The target is a NIPSNAP family protein from a Eubacteriaceae bacterium; the sequence used here may be one domain of it. The site is mostly a surface of β-strands, with adjoining loops and a stretch near the C-terminus.

Target sequence: MVYEMRIYHIAAGKRKELENRFQNVTFSLLEKHGIEVCDYWLDEEGKTLCYICRFGDSAMRNGQWEAFKTDPEWKAAKAKSEEKGALVDKIESYVVMRPDYIRPLWKE

The binder is a 66-residue miniprotein that meets this site with two helices and a short strand.

Starting binder: MVEKLTEEEKKELLEQAFQLIDALIERRRRNRGKRQSERAQRNFKKLIRYLRILAANGVGKAVEED

Predicted starting complex, target first:
């Protein structure tokens, strides 16, 4: 399993627009492309939105993100929501793989 | 100036990060209604901090934006 934490740094004054796009469009399109969102969170100051997603492996991650990014439905929603400026200043992403030894292992 | 971890510290921090990831996954599956909570908020903040430290120490990968 490959896990990814994505951290969206919200552009000034764009919190509501970003939340609306996630709730109305982004989460559905992530699901359409098989990108499993494990959990998500918006901080109280409205400066960051983050979520965890997971993938079967790195090749699947690459293909699923490419399919999402090129989806005409996503492109249209992004363009419409950003007509008056980008909603996000920056996206950080951290990818980790779960090694076999991190789970509770019974010897033998 | 970078915080440097021993190999043992890297393993412990990665274990803690996956404990947080697993807690967040289990919470989402159980609490579909509401309960987004101060616990989830604290767990997200800890996980962000841990993943940044791990990436700075070569554990996992920081991916470029856009």
């Amino acid at each position: 399993m490959v896990y990814e934490m994505r951290i969206y740094h919200i552009a000034a004054g764009k919190r509501k627009e970003l939340e609306n796009r996630f709730q109305n469009v982004t989460f559905s399109l992530l699901e359409k492309h098989g990108i499993e969102v494990c959990d998500y969170w918006l901080d109280e100051e409205g400066k960051t939105l983050c979520y965890i997603c997971r993938f079967g492996d790195s090749a699947m991650r690459n293909g699923q993100w490419e399919a999402f990014k090129t989806d005409p439905e996503w492109k249209a929603a992004k363009a419409k929501s950003e007509e008056k400026g980008a909603l996000v200043d920056k996206i950080e992403s951290y990818v980790v793989m779960r090694p076999d030894y991190i789970r509770p292992l019974w010897k033998e | 100036m970078v915080e440097k971890l021993t190999e043992e510290e890297k393993k412990e921090l990665l274990e803690q990060a996956f404990q947080l990831i697993d807690a967040l996954i289990e919470r989402r599956r159980r609490n579909r209604g509401k309960r987004q909570s101060e616990r989830a908020q604290r767990n997200f903040k800890k996980l962000i901090r841990y993943l940044r430290i791990l990436a700075a120490n070569g554990v996992g990968k920081a991916v470029e934006e856009d």

All structures and outcomes here come from computation, and none has been measured. Each variant makes replacements in the binder and is compared with the parent sequence, the best design up to that point.

## Variant 1: Along helix 2

What happens when helix 2 takes K45M, R52V and A55M?

Result: The modelled interaction gets weaker. Both methionines keep their predecessors' partners, target Trp41 and Tyr94. Binder Arg52, however, formed a salt bridge with target Glu92 and lay against Tyr94, whereas the short, uncharged valine only grazes that ring. Losing the charge pair is a plausible cause.

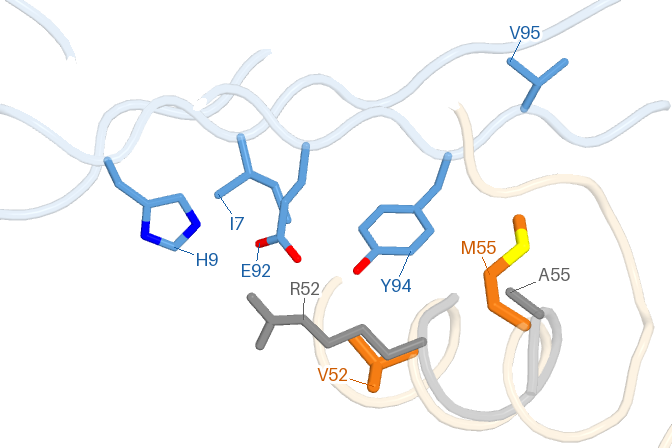
R52V and A55M near target Glu92 and Tyr94, with old side chains in gray, new ones in orange and target residues in blue. Here and below, any dashes link polar atoms that lie close in one sampled model; the text goes by what most predictions agree on, which may be fewer bonds.

## Variant 2: Both helices

How does the binder fare with E26L in helix 1 and F44W and I48P in helix 2?

Result: The combination is computed to be favorable and becomes the parent sequence. Binder Glu26 had no lasting partner, but leucine meets target Leu105 and Trp106. Binder Trp44 keeps the phenylalanine's contacts with target Met5, Asp39, Tyr40, Trp41, Cys50 and Ile52, and its larger ring also reaches Tyr51. Binder Pro48 retains target Ile7 and adds Met5. Fuller nonpolar contact may explain the gain, though no replacement can take sole credit.

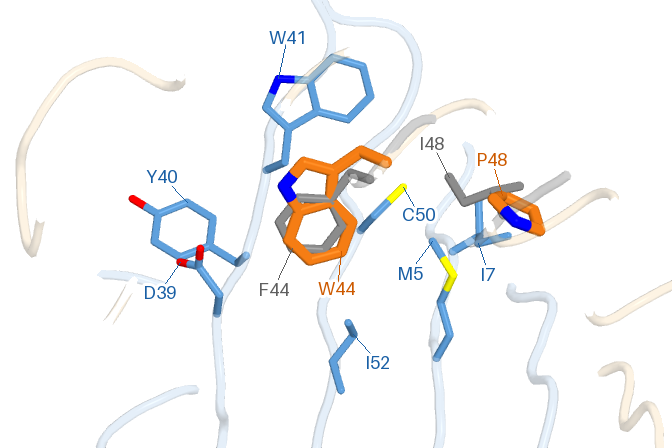
F44W and I48P among target Met5, Ile7, Trp41, Cys50 and Ile52.

## Variant 3: An aspartate and two leucines

What follows from D22N in helix 1 together with L47V and L51A in helix 2?

Result: The modelled interaction gets much weaker, and the binder can no longer be placed reliably. In the parent sequence, Asp22 forms a salt bridge with target Arg98, both leucines touch target Met5, and Leu51 also meets target Tyr94 and Val96. Removing the charge while shrinking both leucines probably undermines both helices' contacts.

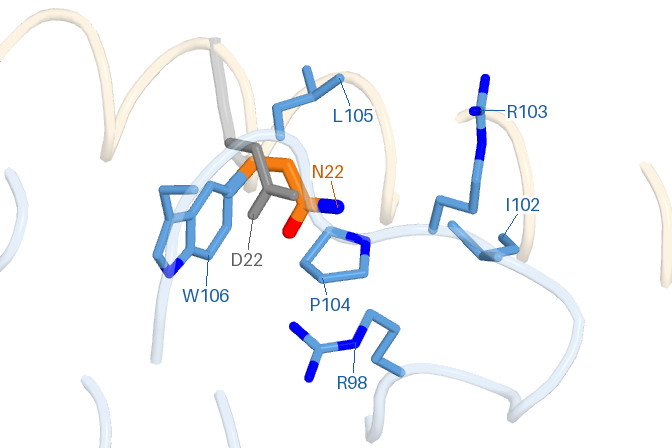
D22N beside target Arg98, Leu105 and Trp106.

## Variant 4: Helix 1 and the loop before the strand

What do L14F and G60M do to the interface?

Result: This pair is computed to be unfavorable. Binder Phe14 keeps the leucine's contacts with target Pro99 and Ile102 and adds Val96, while Met60 rests on target Tyr94 and Val96 where glycine made little contact. Elsewhere, binder Gln36 loses its hold on target Tyr40 and Trp41, so the added bulk may shift the fit.

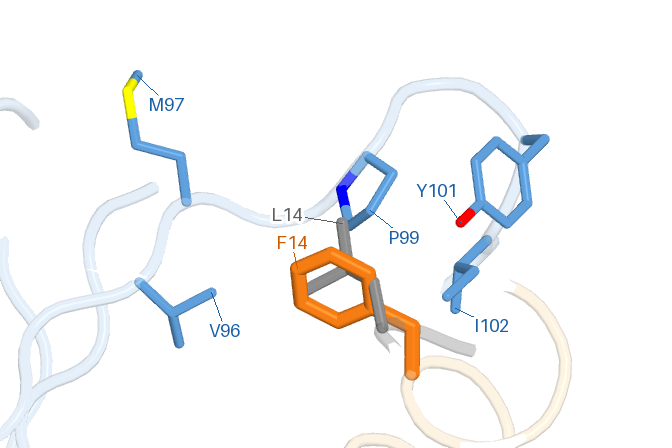
L14F near target Val96, Pro99 and Ile102.

## Variant 5: The connecting loop and helix 2

How does Q36I, in the loop between the helices, work out alongside L47Y?

Result: The modelled interaction becomes much weaker. Binder Gln36 hydrogen-bonded to the backbone of target Tyr40 and leaned on Trp41; isoleucine has no polar group for that bond and only brushes the ring. Binder Tyr47 extends the leucine's contact with target Met5 to Trp41 and Ile52, without making up the loss.

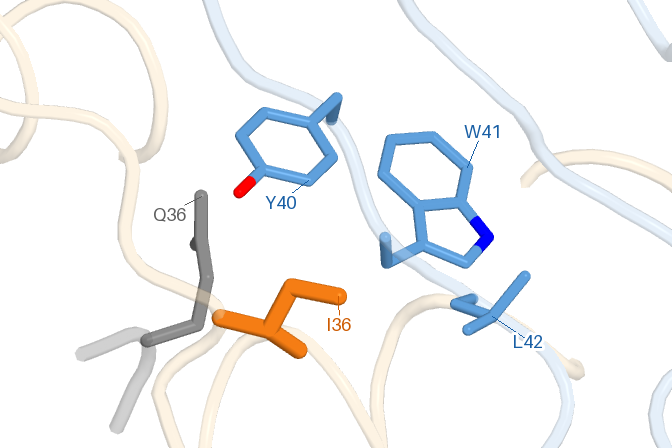
Q36I near target Tyr40 and Trp41, with the old binder laid onto the new pose.

## Variant 6: Helix, loop and strand

What is the effect of I25V, Q36K and V63P?

Result: The set is computed to be unfavorable. At binder position 25, the shorter valine keeps target Cys38 and Trp106 but loses Tyr3. Binder Lys36 trades the glutamine's contacts for a salt bridge with target Asp39. Binder Pro63 still touches target Ser93, but the backbone hydrogen bond to it is gone, as one might expect of a residue with no backbone NH.

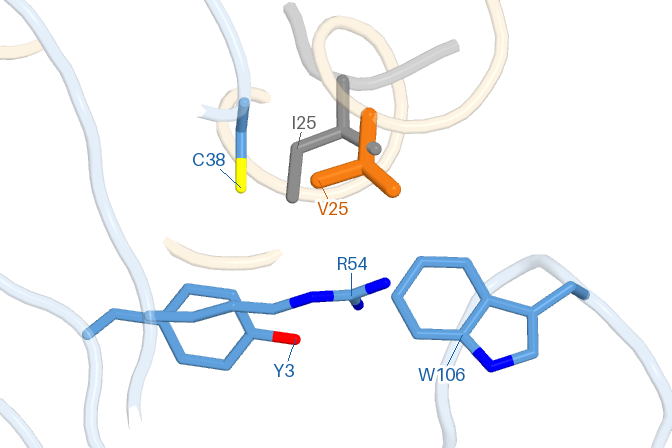
I25V among target Tyr3, Cys38 and Trp106.

## Variant 7: Three helical positions

What comes of E15Q and L24H in helix 1 with L47K in helix 2?

Result: The change is computed to be strongly unfavorable, leaving no dependable model of the complex. In the parent sequence, Glu15 touches target Ile102, Leu24 touches target Ile52, and Leu47 touches target Met5. Burying histidine and a charged lysine against those last two nonpolar partners is probably costly.

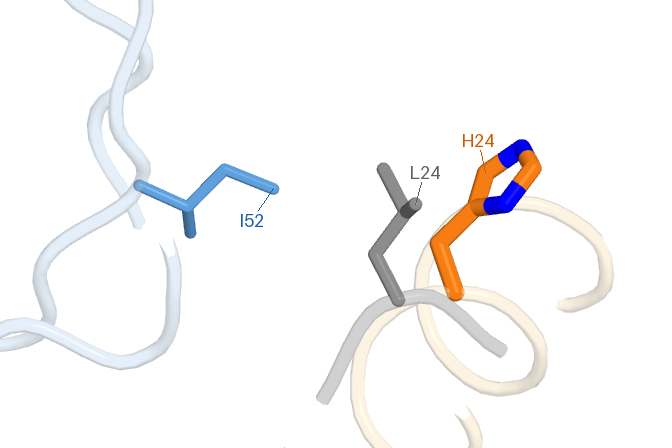
L24H beside target Ile52, with the variant laid onto the earlier design's pose.

## Variant 8: Positions 26 and 41

What if L26E restores the starting residue in helix 1 while helix 2 takes Q41T?

Result: The modelled interaction weakens. Binder Leu26 lay against target Leu105 and Trp106, whereas glutamate only skims Trp106. Binder Gln41 reached target Trp41 and Glu44, but the shorter threonine has no stable partner. Either loss could contribute.

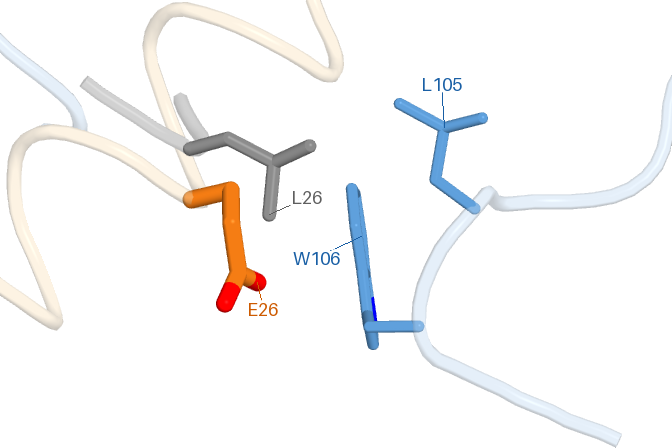
L26E next to target Leu105 and Trp106.

## Variant 9: Near the two termini

How do the loop replacements E3P and E65V affect the complex?

Result: The modelled interaction gets stronger, and both enter the parent sequence. Binder position 3 has no regular target contact before or after. Binder Glu65 formed salt bridges with target Arg6 and Lys69 and a backbone hydrogen bond with Ile91; valine instead nestles against Arg6 and Ile91. A compact nonpolar group may suit this edge, although the proline could also contribute.

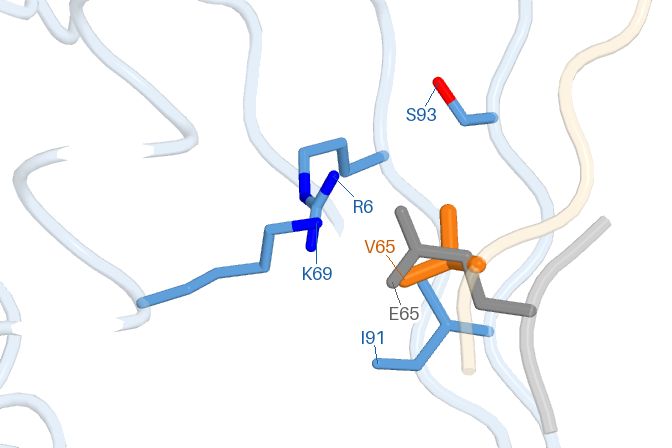
E65V near target Arg6, Lys69 and Ile91.

## Variant 10: Helix 1 and the last residue

What happens with R27W in helix 1 and D66N at the C-terminus?

Result: The pair is computed to be strongly favorable and is carried into the parent sequence. Neither position holds a steady contact with the target, before or after. Elsewhere, binder Arg28 gains a salt bridge and binder Gln36 a hydrogen bond, both with target Asp39. The benefit may be indirect, and the contacts do not show which replacement brings it.

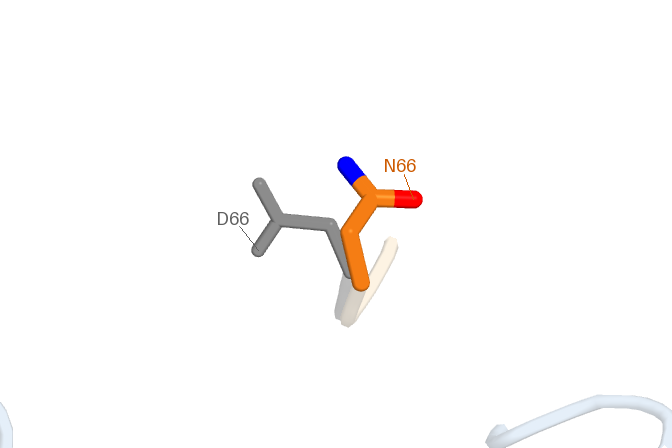
D66N, with no target residue close enough to be drawn.

## Variant 11: The loop and early helix 2

What does N31F in the connecting loop do when joined by Q41T?

Result: The modelled interaction is much weaker. Binder position 31 stays clear of the target with either side chain. Binder Gln41 lay against target Trp41 and hydrogen-bonded to Glu44, while threonine, apparently too short, keeps just a faint touch on Glu44. Binder Gln36 also loses its bond to target Asp39.

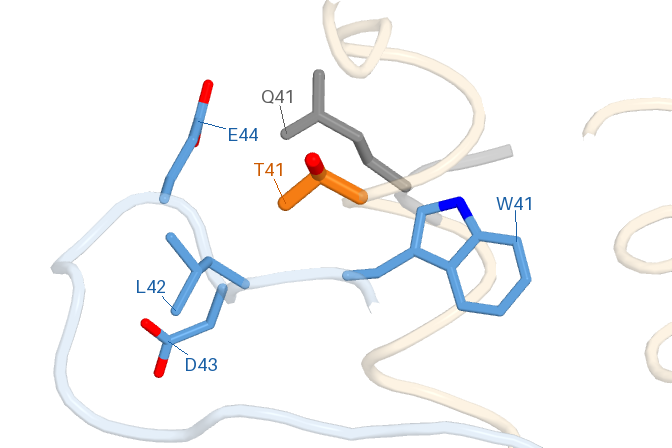
Q41T near target Trp41 and Glu44.

## Variant 12: A glutamate and two glutamines

How does the design respond to E8K in helix 1 with Q36A and Q41T?

Result: Together they are computed to be strongly unfavorable. Binder position 8 has no steady partner either way. Binder Ala36 cannot make the glutamine's hydrogen bonds to target Asp39 and Tyr40, and Thr41 keeps target Trp41 but loses Glu44. Binder Trp44 also slips from target Met5, Asp39 and Tyr40, suggesting that the glutamines help seat it.

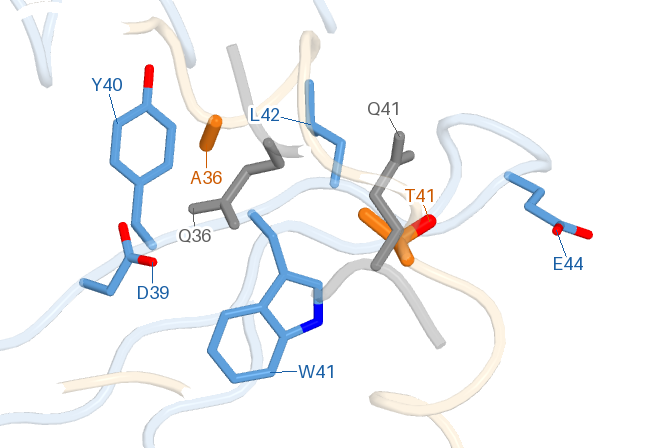
Q36A and Q41T near target Asp39, Tyr40, Trp41 and Glu44, with the old binder laid onto the new pose.

## Variant 13: Both helices and the tail

What results from F18Y in helix 1, L51F in helix 2 and the reversion V65E?

Result: The modelled interaction weakens sharply. Binder Tyr18 hydrogen-bonds to the backbone of target Val96 but loses the phenylalanine's close fit against Val96 and Met97. Binder Phe51 adds target Ile52 to the leucine's partners. Binder Glu65 forms salt bridges with target Arg6, Arg61 and Lys69, yet sits near the like charge of Glu4. Crowding or repulsion may outweigh the new bonds.

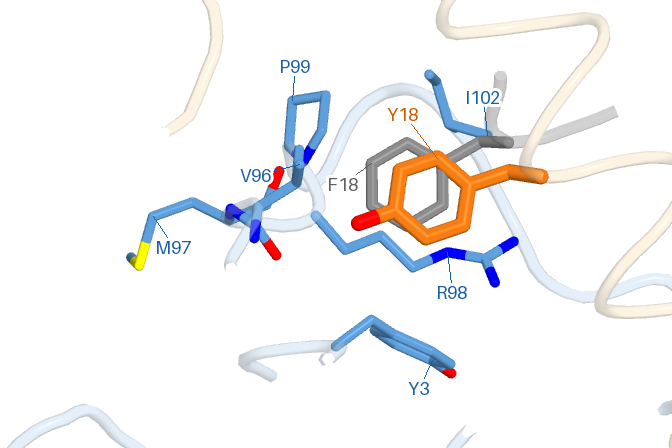
F18Y among target Tyr3, Val96, Met97, Arg98 and Ile102.

## Variant 14: Helix 1 and the loop

Where do Q19F, D22Q and Q36E take the design?

Result: This set is computed to be highly unfavorable. Binder Gln19 hardly met target Leu105, and phenylalanine finds no partner. Binder Gln22 keeps the aspartate's hydrogen bond to the backbone of target Leu105 but loses the salt bridge with Arg98. Binder Glu36 bonds to target Trp41 instead of Asp39 and Tyr40, perhaps because its negative charge is a poor match for the aspartate.

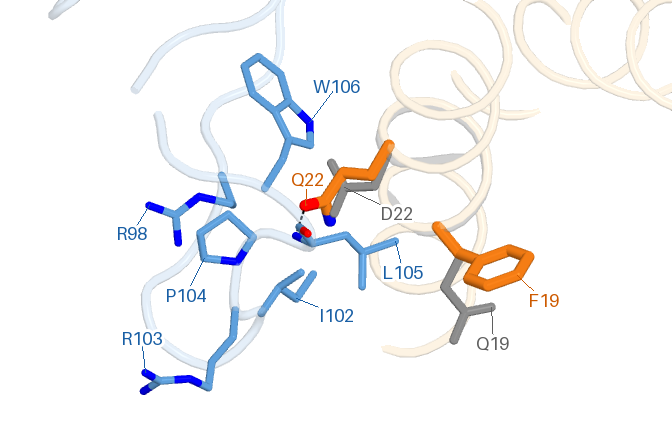
D22Q and Q19F near target Arg98, Leu105 and Trp106.

## Variant 15: The first residue and the loop

What is the outcome of M1S with Q36A?

Result: The modelled interaction gets weaker. Binder position 1 has no lasting target contact in either form, so suspicion falls on Ala36, which gives up the glutamine's contacts with target Asp39, Tyr40 and Trp41. Binder Gln41 loses target Glu44 as well.

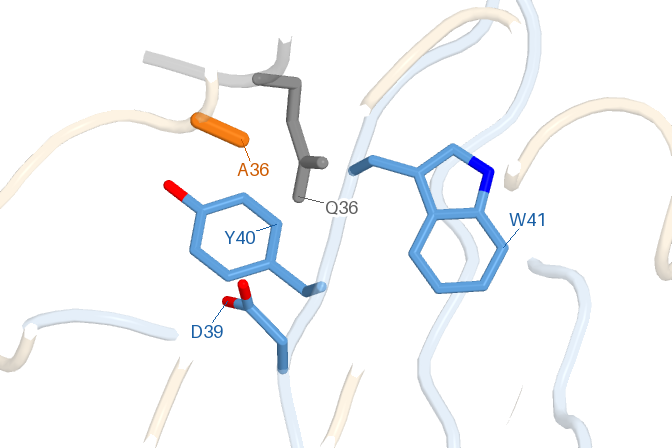
Q36A near target Asp39, Tyr40 and Trp41.

## Variant 16: Two loop positions

How does Q36A behave when its companion is N31F?

Result: The pairing is computed to be strongly unfavorable. Binder Phe31, like the asparagine, finds no target partner, and Ala36 again loses the glutamine's contacts. The salt bridge from binder Arg28 to target Asp39 also disappears, hinting that these polar contacts support one another.

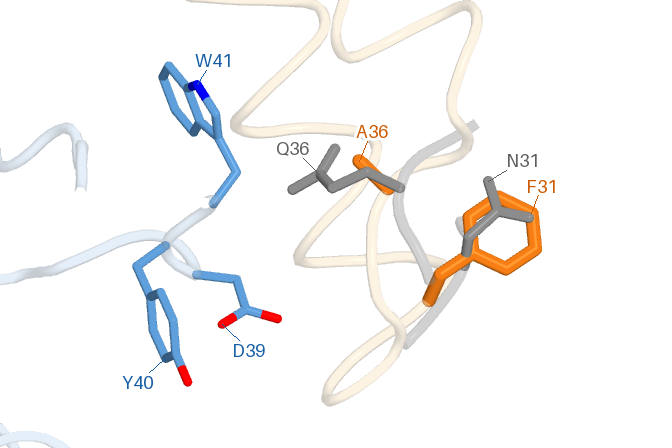
Q36A and N31F, with target Asp39, Tyr40 and Trp41.

## Variant 17: The loop and mid helix 2

And what does Q36A give with R49E in helix 2?

Result: The modelled interaction gets far weaker. Binder position 49 has no steady target contact with either charge. Binder Ala36 manages a backbone hydrogen bond to target Asp39 but loses Tyr40 and Trp41, and binder Arg28 again loses its salt bridge. The charge reversal might add an indirect cost.

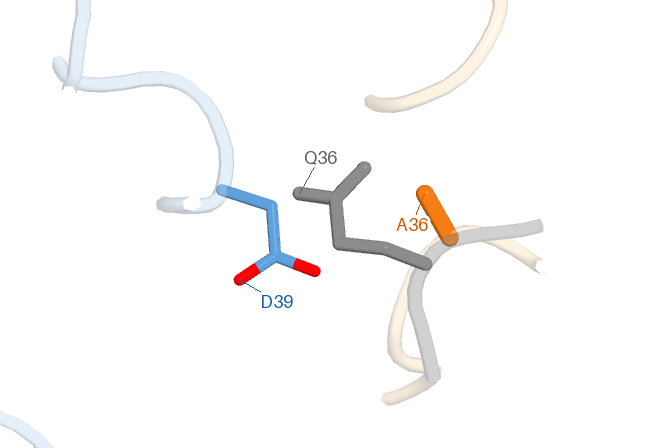
Q36A beside target Asp39, with the old binder laid onto the new pose.

## Variant 18: The face of helix 2

What do Q41Y, W44M and R52F do together?

Result: They are computed to be unfavorable. Binder Tyr41 hydrogen-bonds to target Asp39 in place of Glu44. Binder Met44 retains only target Trp41 from the tryptophan's broad patch. Binder Phe52 stays against target Tyr94 but lacks the arginine's hydrogen bond to it and salt bridge with Glu92. Any of these losses could matter.

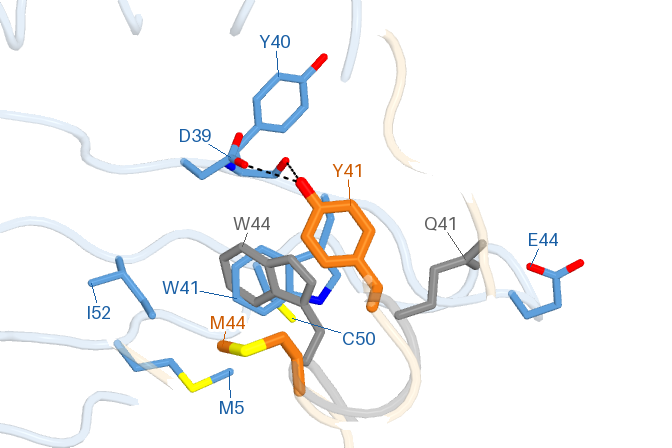
W44M and Q41Y near target Met5, Asp39, Trp41, Glu44 and Ile52.

## The best design

Variant 10 is the best overall, carrying E3P, E26L, R27W, F44W, I48P, E65V and D66N. Its modelled interaction is much stronger than the starting binder's, and its interface is predicted with confidence.

Final binder: MVPKLTEEEKKELLEQAFQLIDALILWRRRNRGKRQSERAQRNWKKLPRYLRILAANGVGKAVEVN

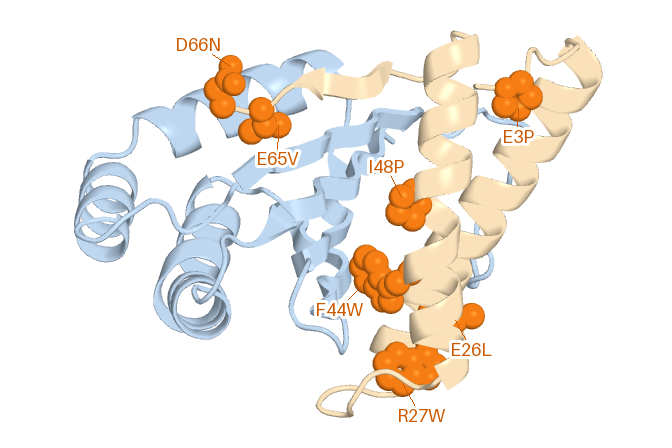
The whole final complex, with the target in pale blue, the binder in pale orange and side chains that differ from the start as orange spheres.

## What this target wants

The predictions favor a nonpolar center, though replacements always came in groups, so individual preferences are inferences. On the binder, that means a large aromatic at 44 against target Trp41, Cys50 and Ile52, with Leu47, Pro48 and Leu51 around target Met5. Binder Phe18 and Ile25 cover target Tyr3, Leu26 meets target Leu105, and Val65 rests on target Arg6 and Ile91.

Around this center, they favor specific polar partners: binder Asp22 for target Arg98, Arg28 for target Asp39, and Arg52 for target Glu92. Glutamine is preferred at binder position 36, bonding to target Asp39 and Tyr40, and at 41, reaching target Glu44. Binder positions 61 and 63 should keep their backbone bonds to target Val95 and Ser93. Binder Trp27 and Asn66 are worth retaining together despite lacking direct contacts.

The predictions argue against shortening or replacing those glutamines, neutralizing binder Asp22 or Arg52, putting proline in the strand, or placing polar groups at binder positions 24 and 47. Extra bulk and extra salt bridges do not by themselves ensure stronger predicted binding.